# Designing a minibinder against a YceI-like protein

The target is a lipid/polyisoprenoid-binding YceI-like domain-containing protein from Actinomycetes.

Target sequence: MGTTAAVAPGLTAGTWNIDPSHSEVTFAIRHLMTKVRGSFTEFSGAFQIADELADSTATVEIQMASIDTRNADRDKHVRTADVLDVDNHPTMTFVSTGVRSEGGDHYLDGDLTIRGVSRPVSLAVEFNGVGDDPWGGFRAGFTATAEINRKDWGIEFNVPLGGDKALLGDKVAIQLEIQAVRA

Starting binder: QIFNDDEDLNDFYEDLVLNSGQPPTRRARRLFRRLRRRYDAGELSDRKARRFRRLRRAYERQQ

Modelled complex:
Amino acid sequence: MGTTAAVAPGLTAGTWNIDPSHSEVTFAIRHLMTKVRGSFTEFSGAFQIADELADSTATVEIQMASIDTRNADRDKHVRTADVLDVDNHPTMTFVSTGVRSEGGDHYLDGDLTIRGVSRPVSLAVEFNGVGDDPWGGFRAGFTATAEINRKDWGIEFNVPLGGDKALLGDKVAIQLEIQAVRA
Amino acid sequence: QIFNDDEDLNDFYEDLVLNSGQPPTRRARRLFRRLRRRYDAGELSDRKARRFRRLRRAYERQQ
Repeated sequence: MGTTAAVAPGLTAGTWNIDPSHSEVTFAIRHLMTKVRGSFTEFSGAFQIADELADSTATVEIQMASIDTRNADRDKHVRTADVLDVDNHPTMTFVSTGVRSEGGDHYLDGDLTIRGVSRPVSLAVEFNGVGDDPWGGFRAGFTATAEINRKDWGIEFNVPLGGDKALLGDKVAIQLEIQAVRA
Repeated sequence: QIFNDDEDLNDFYEDLVLNSGQPPTRRARRLFRRLRRRYDAGELSDRKARRFRRLRRAYERQQ
């Protein structure tokens, strides 16, 4: 585990606030022989970057009603108690528990809470660099991915198709594109 | 010529996750070959090369 400066040049210690208008929180799930992609369009969060990368933390809060799969009827159904139950569980949260480095790969471990259920997840994180923005700010970019099984959170909605087949897969591919601004 | 390696890496990851437990799809195999050529040519940045190596391990496990 190295210093933050060695691993992510320019990612200085302190608070970096996620810019939701230049970030994307996306997911995909198998639907029959293809897939459904979606996003959450309202979220907030921050990184606390330490001099030692391993001491850094992140928190994110996502507004579940902001789900957008580009199909209004599907989005309405996904918000109900059948699936995400957003009226009773309006937010999804990620609270980091550690940073790991393994053979040049970096992981942000944390507790992901969906529909009131918390499970550990690991995000594979890539640092994309830093730079000045045209608004007087200083920004850092990241790409992160994770695989989850939605059944670990009790999200089990499906449509049986005969035999052992079902309409939806259990695996969810998570992909994040994040810009954060130095506070 | 413009290469969108990040998009290819994202699509490759997504396909591998969503079809895990089965042999790689034809699309995943095509993405793998395209990314591998770029990787072997030294044309992926260090960050992208690390991501490709991780995805290659996952791809090979699904073979």

All structures and binding changes here are computed predictions, not measurements.

## V17K+S20L

Q: The starting binder is the first baseline. Its V17 rests on target E147 and A173, and its loop residue S20 hydrogen-bonds to target K171. How does V17K+S20L change predicted binding?

A: It erodes predicted binding severely, and no reliable bound arrangement emerges. Lysine may fit poorly where compact valine sat, but either swap could be responsible.

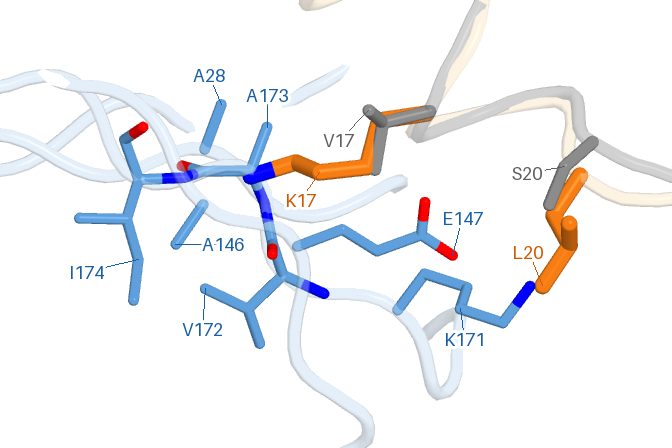
V17K+S20L is overlaid on the starting pose near target E147, K171 and A173, with old side chains gray, new ones orange and target residues blue. Each close-up shows one of several predicted models, with close polar atoms joined by dashes; the discussion ignores those that don't recur across predictions.

## D11R+S20D

Q: Binder D11, in helix 1, forms a salt bridge with target R37, while S20 hydrogen-bonds to target K171. Does D11R+S20D compromise recognition?

A: No, predicted recognition improves, and this design becomes the baseline. Binder D20 forms a salt bridge with target K171, and binder D15 gains one with target K35. These pairings may outweigh the repulsion expected as R11 settles against target R37.

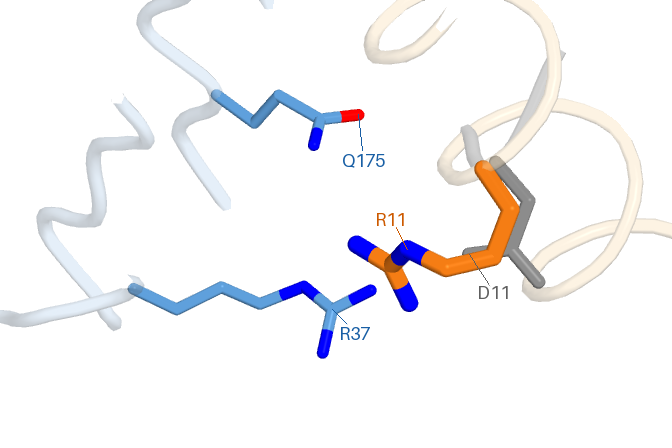
D11R is shown with target R37 and Q175.

## V17I+R54K

Q: Binder V17 touches target E147 and A173; R54, in helix 3, pairs with target D105 and E126. Imagine the baseline with only V17I+R54K added. How would its affinity compare?

A: Predicted affinity is lower. I17 keeps valine's partners, but K54 reaches only target D105, and binder L18 loses touch with target V172. Arginine's broad charged tip may span the target's acids better than lysine can, though isoleucine's bulk could also contribute.

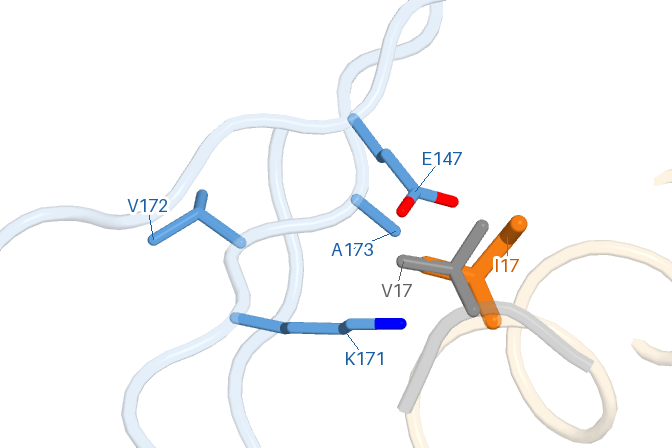
V17I is shown with target E147, V172 and A173.

## R50K+R54V

Q: In binder helix 3, R50 pairs with target E126, and R54 with target D105 and E126. Is R50K+R54V likely to gain or lose affinity?

A: It is predicted to lose affinity. K50 turns to target D105 and the G104 backbone, while V54 finds no lasting partner. Neither now pairs with target E126, a plausible cost, and binder E14 also loses its salt bridge to target R37.

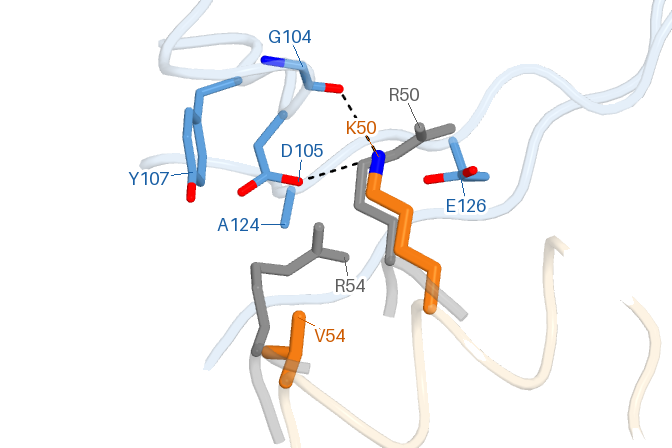
R50K+R54V is shown with target G104, D105 and E126.

## E14D+R57N

Q: Binder E14, in helix 1, lies against target A28 and pairs with K35 and R37. In helix 3, R57 pairs with target D105. Does E14D+R57N enhance affinity over the baseline?

A: No, modelled affinity is diminished. D14 keeps the salt bridges and hydrogen-bonds to target Q175, but no longer packs against A28 or R37. Binder N57 makes no stable contact. The shorter acid and the missing positive charge may both matter.

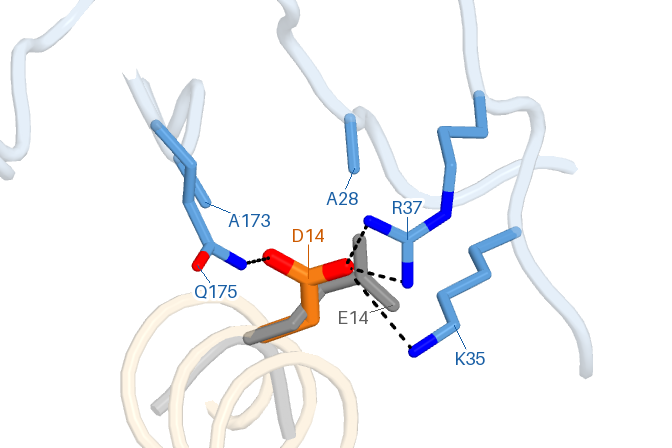
E14D is shown with target A28, K35, R37 and Q175.

## N10E+V17I

Q: In binder helix 1, N10 leans on target Q175, and V17 on target E147 and A173. Briefly, what does N10E+V17I do to binding?

A: It sharply erodes predicted binding. Both positions keep their partners and E10 adds a backbone hydrogen bond with target Q175, so the contacts do not explain the drop.

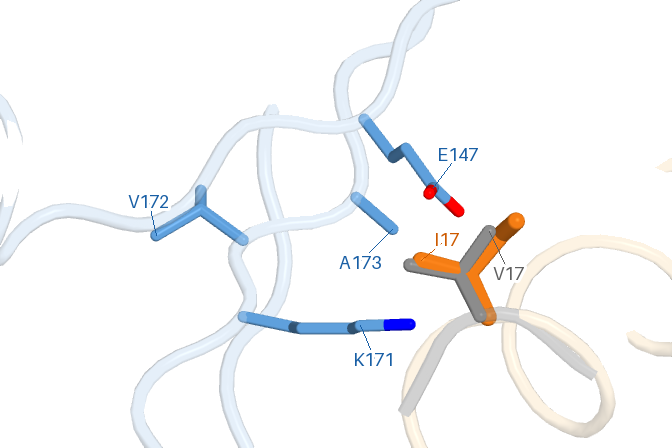
V17I appears beside target E147, K171 and A173.

## R50L+R51S

Q: Binder R50 forms a salt bridge with target E126, and its helix neighbor R51 hydrogen-bonds to target Q175. Does R50L+R51S compromise recognition?

A: Yes, predicted recognition is badly compromised, and the binder cannot be placed with confidence. Removing these arginines probably weakens helix 3's attraction to an acidic part of the target.

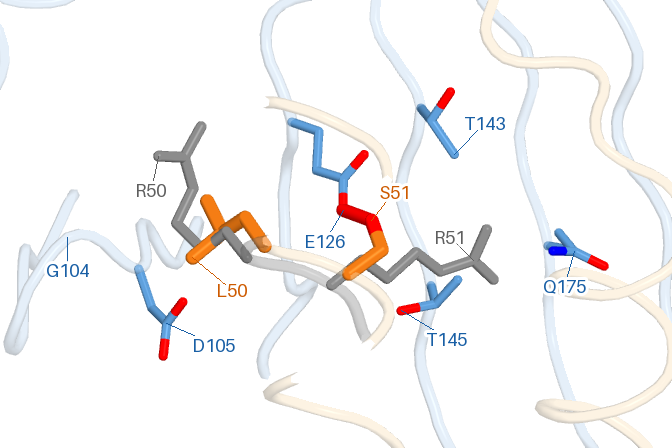
R50L+R51S is shown with target D105, E126 and Q175.

## E14I+L18Y

Q: Binder E14 pairs with target K35 and R37. A helical turn away, L18 nestles among target A28, I29, K35 and K171 through A173. How would an E14I+L18Y version compare with the baseline?

A: Its computed affinity is far lower, with no dependable bound structure. Isoleucine cannot form salt bridges, and tyrosine may be too large for leucine's niche.

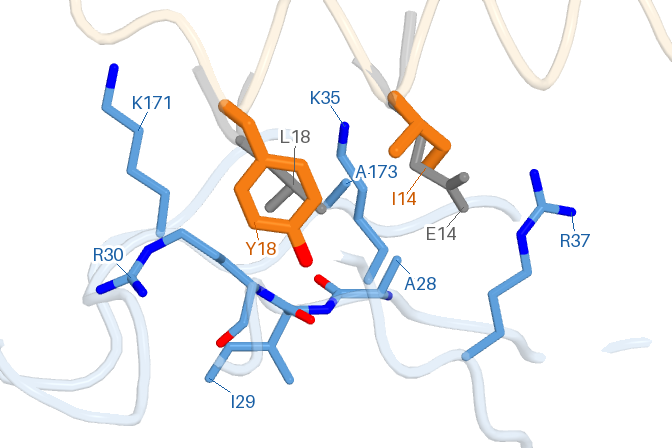
E14I+L18Y is shown with target A28, I29, K35 and R37.

## D20L+R27I

Q: Binder D20 pairs with target K171, while R27, in helix 2, sits near the likewise positive target K35 and R37. Should D20L+R27I gain or lose affinity?

A: A large loss is predicted. L20 still touches target K171 and makes a backbone hydrogen bond with it, while I27 has no consistent partner. Losing the loop's salt bridge may cost more than any relief from repulsion returns.

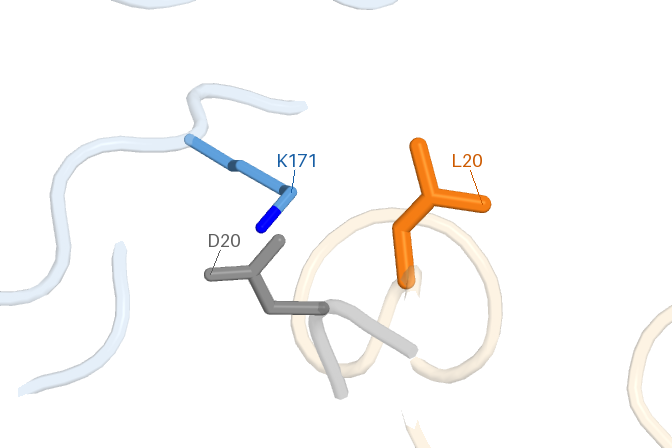
D20L is shown with target K171.

## Y13H+R27K

Q: Binder Y13, in helix 1, rests on target T145 and Q175 and hydrogen-bonds to the backbone of A146 and E147. Binder R27 lies near target K35 and R37. Does Y13H+R27K show enhanced affinity?

A: Yes, predicted affinity is greatly enhanced, making this the new baseline. H13 sits against target T145 and A173 and hydrogen-bonds to E147 and Q175. Binder N10 and R11 also gain hydrogen bonds to target Q175, while K27 stays near the same positive charges. The smaller ring may suit this polar surface, although neither swap is tested alone.

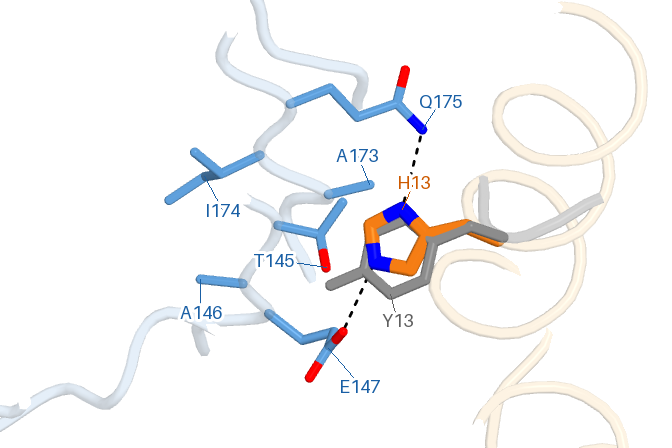
Y13H is shown with target T145, E147, A173 and Q175.

## E14L+D15Q

Q: Binder E14 now lies against target A28, K35 and R37, pairing with R37, while its neighbor D15 pairs with target K35. How does E14L+D15Q change binding?

A: Modelled binding erodes steeply, and the binder's placement becomes uncertain. Neutralizing both acids probably leaves helix 1 poorly matched to this basic patch.

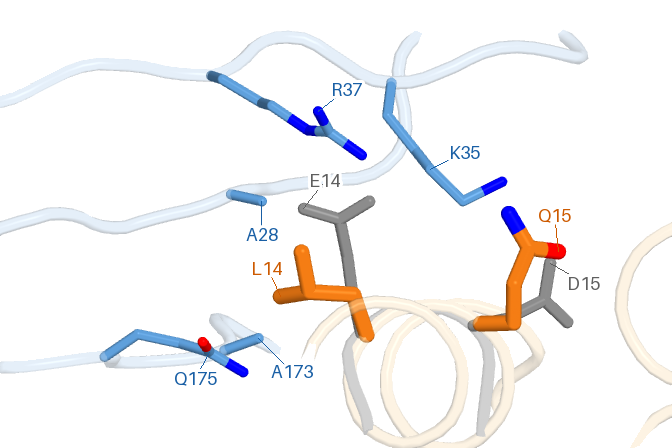
E14L+D15Q is shown with target A28, K35 and R37.

## E14V+K27R

Q: Binder E14 has a salt bridge to target R37, and binder K27 sits near target K35 and R37. Does E14V+K27R compromise recognition?

A: Yes, predicted recognition suffers greatly. V14 still touches target A28 and K35, but both it and binder R11 lose contact with target R37. The missing acid is a likely cause, though restoring arginine at binder position 27 may contribute.

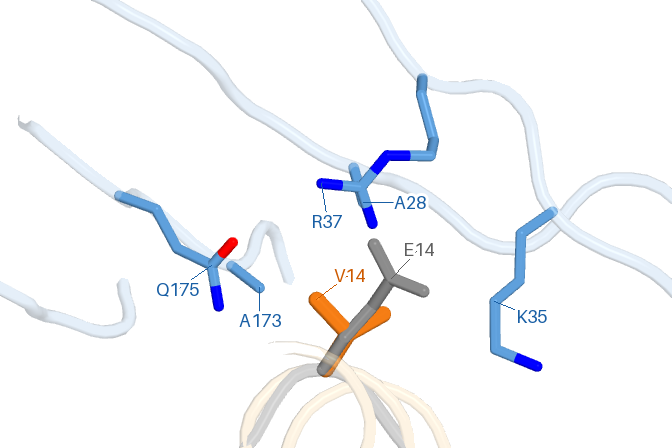
E14V is shown with target A28, K35 and R37.

## N10E+L18I

Q: Binder N10 contacts target Q175, and binder L18 fits against target A28, I29 and K35. Picture a design differing only by N10E+L18I. How would its affinity compare?

A: Expected affinity is much lower than the baseline's. E10 keeps its contacts, while I18 shifts from target A28 toward R30, and binder R11 loses its hydrogen bond to target Q175. Isoleucine's branching may fit poorly, but N10E, common to this design and an earlier steep drop, is also suspect.

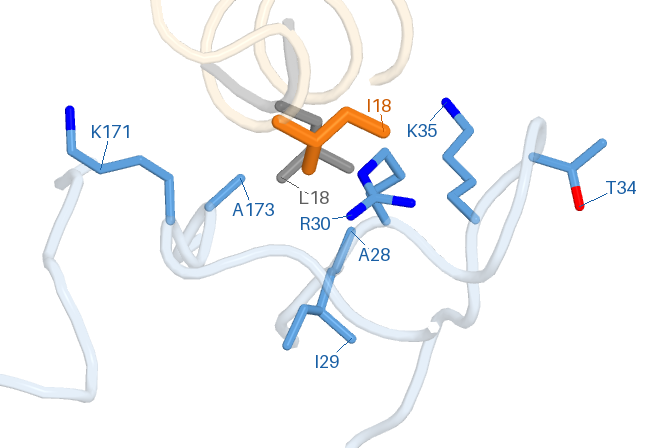
L18I is shown with target A28, I29, R30 and K35.

## D15K+L18K

Q: Binder D15 pairs with target K35, which binder L18 touches along with target A28 and I29. Is D15K+L18K likely to gain or lose affinity?

A: It is predicted to lose a great deal, and no convincing complex forms. The new lysines may repel target K35, and leucine's nonpolar packing is probably sacrificed too.

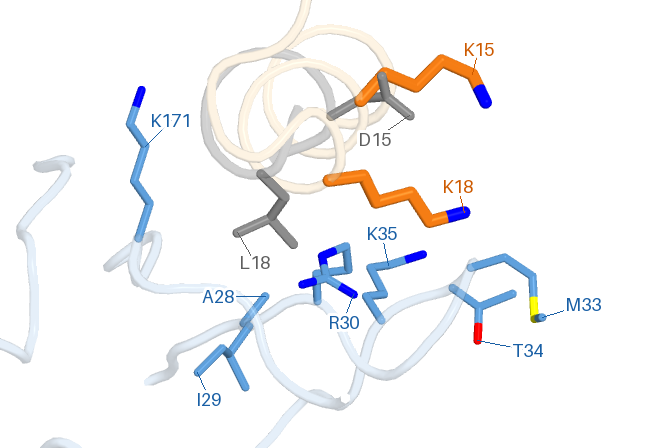
D15K+L18K is shown with target A28, I29 and K35.

## H13N+D15W

Q: Binder H13 touches target T145 and A173 and hydrogen-bonds to E147 and Q175; binder D15 pairs with target K35. Does H13N+D15W enhance affinity?

A: No, computed affinity is greatly diminished. N13 only grazes target T145, and W15 finds no firm contact. Asparagine seems too short to replace the ring, and tryptophan gives up a salt bridge.

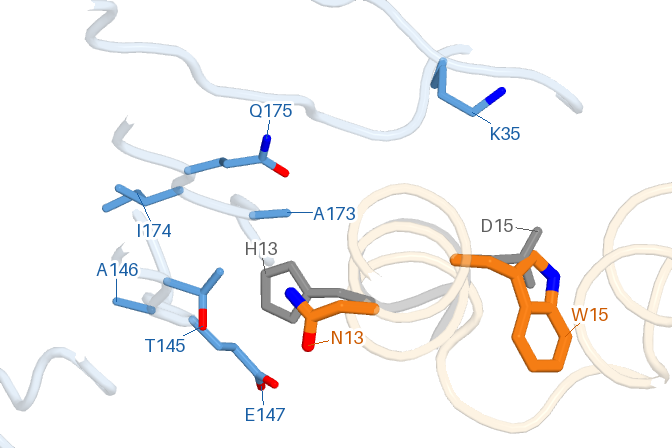
H13N+D15W is shown with target K35, T145, E147 and Q175.

## L18S+R50Y

Q: Binder L18 rests on target A28, I29 and K35, while binder R50 pairs with target E126. What does L18S+R50Y do to binding?

A: It erodes predicted binding heavily, leaving no trustworthy pose to inspect. Small, polar serine and uncharged tyrosine plausibly loosen helices 1 and 3 from the target at once.

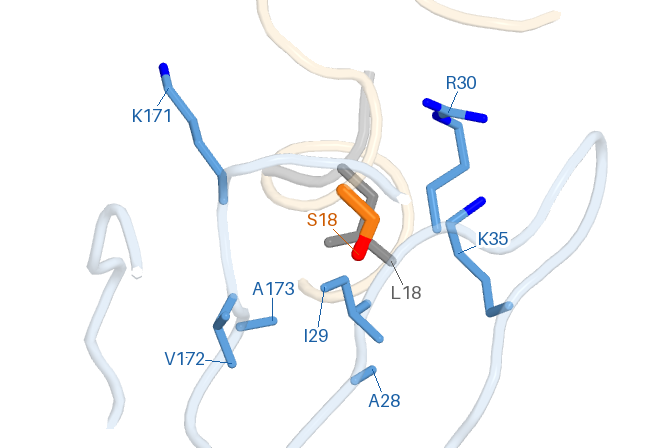
L18S is shown with target A28, I29 and K35.

## N10T+R50H

Q: Binder N10 touches target Q175 and shares a backbone hydrogen bond with it; binder R50 pairs with target E126. Does N10T+R50H compromise recognition?

A: Yes, modelled recognition is strongly compromised. T10 still hydrogen-bonds to target Q175, but H50 leaves target E126 for G104 and D105, and binder R11 and H13 lose their hydrogen bonds to the target. Histidine, mostly neutral, is probably a poor substitute for arginine here, though T10 may also disturb its neighbors.

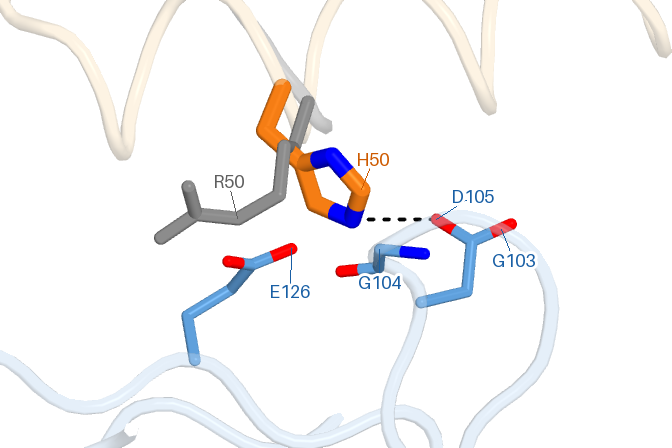
R50H is shown with target G104, D105 and E126.

## D11R+Y13H+S20D+R27K

The best design overall carries D11R+S20D and Y13H+R27K. It is predicted to bind far better than the start, with a confidently modelled interface.

Final binder: QIFNDDEDLNRFHEDLVLNDGQPPTRKARRLFRRLRRRYDAGELSDRKARRFRRLRRAYERQQ

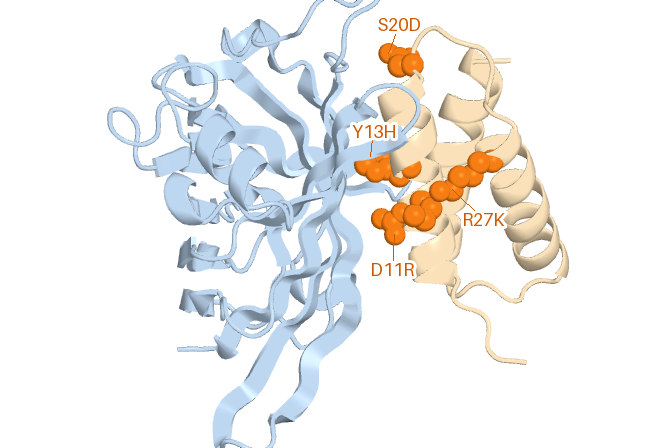
The final complex shows the target in pale blue and the binder in pale orange, with side chains changed from the start as orange spheres.

## What this target wants

The predictions favor a binder that matches oppositely charged patches on the target's strands and packs closely against them. Because swaps come in pairs, preferences at single positions are inferences.

On binder helix 1, they favor acids, E14 and D15, facing target R37 and K35, with loop residue D20 facing target K171. Nonpolar V17 suits target E147 and A173, and binder L18 suits target A28 and I29. A small, hydrogen-bonding ring, H13, fits beside target T145, E147 and Q175, with binder N10 supplying a neutral amide nearby.

On helix 3, they favor arginines at 50, 54 and 57 facing target D105 and E126, supported by binder R47 and R51. Charge matching is not absolute, since the best design holds R11 and K27 near positive target residues.

The predictions argue against removing those acids or replacing the tested helix 3 arginines, shortening binder E14, or putting lysine at 17 or 18. Even conservative swaps deserve caution: every design with isoleucine at binder position 17 or 18 is predicted to bind more weakly than its baseline.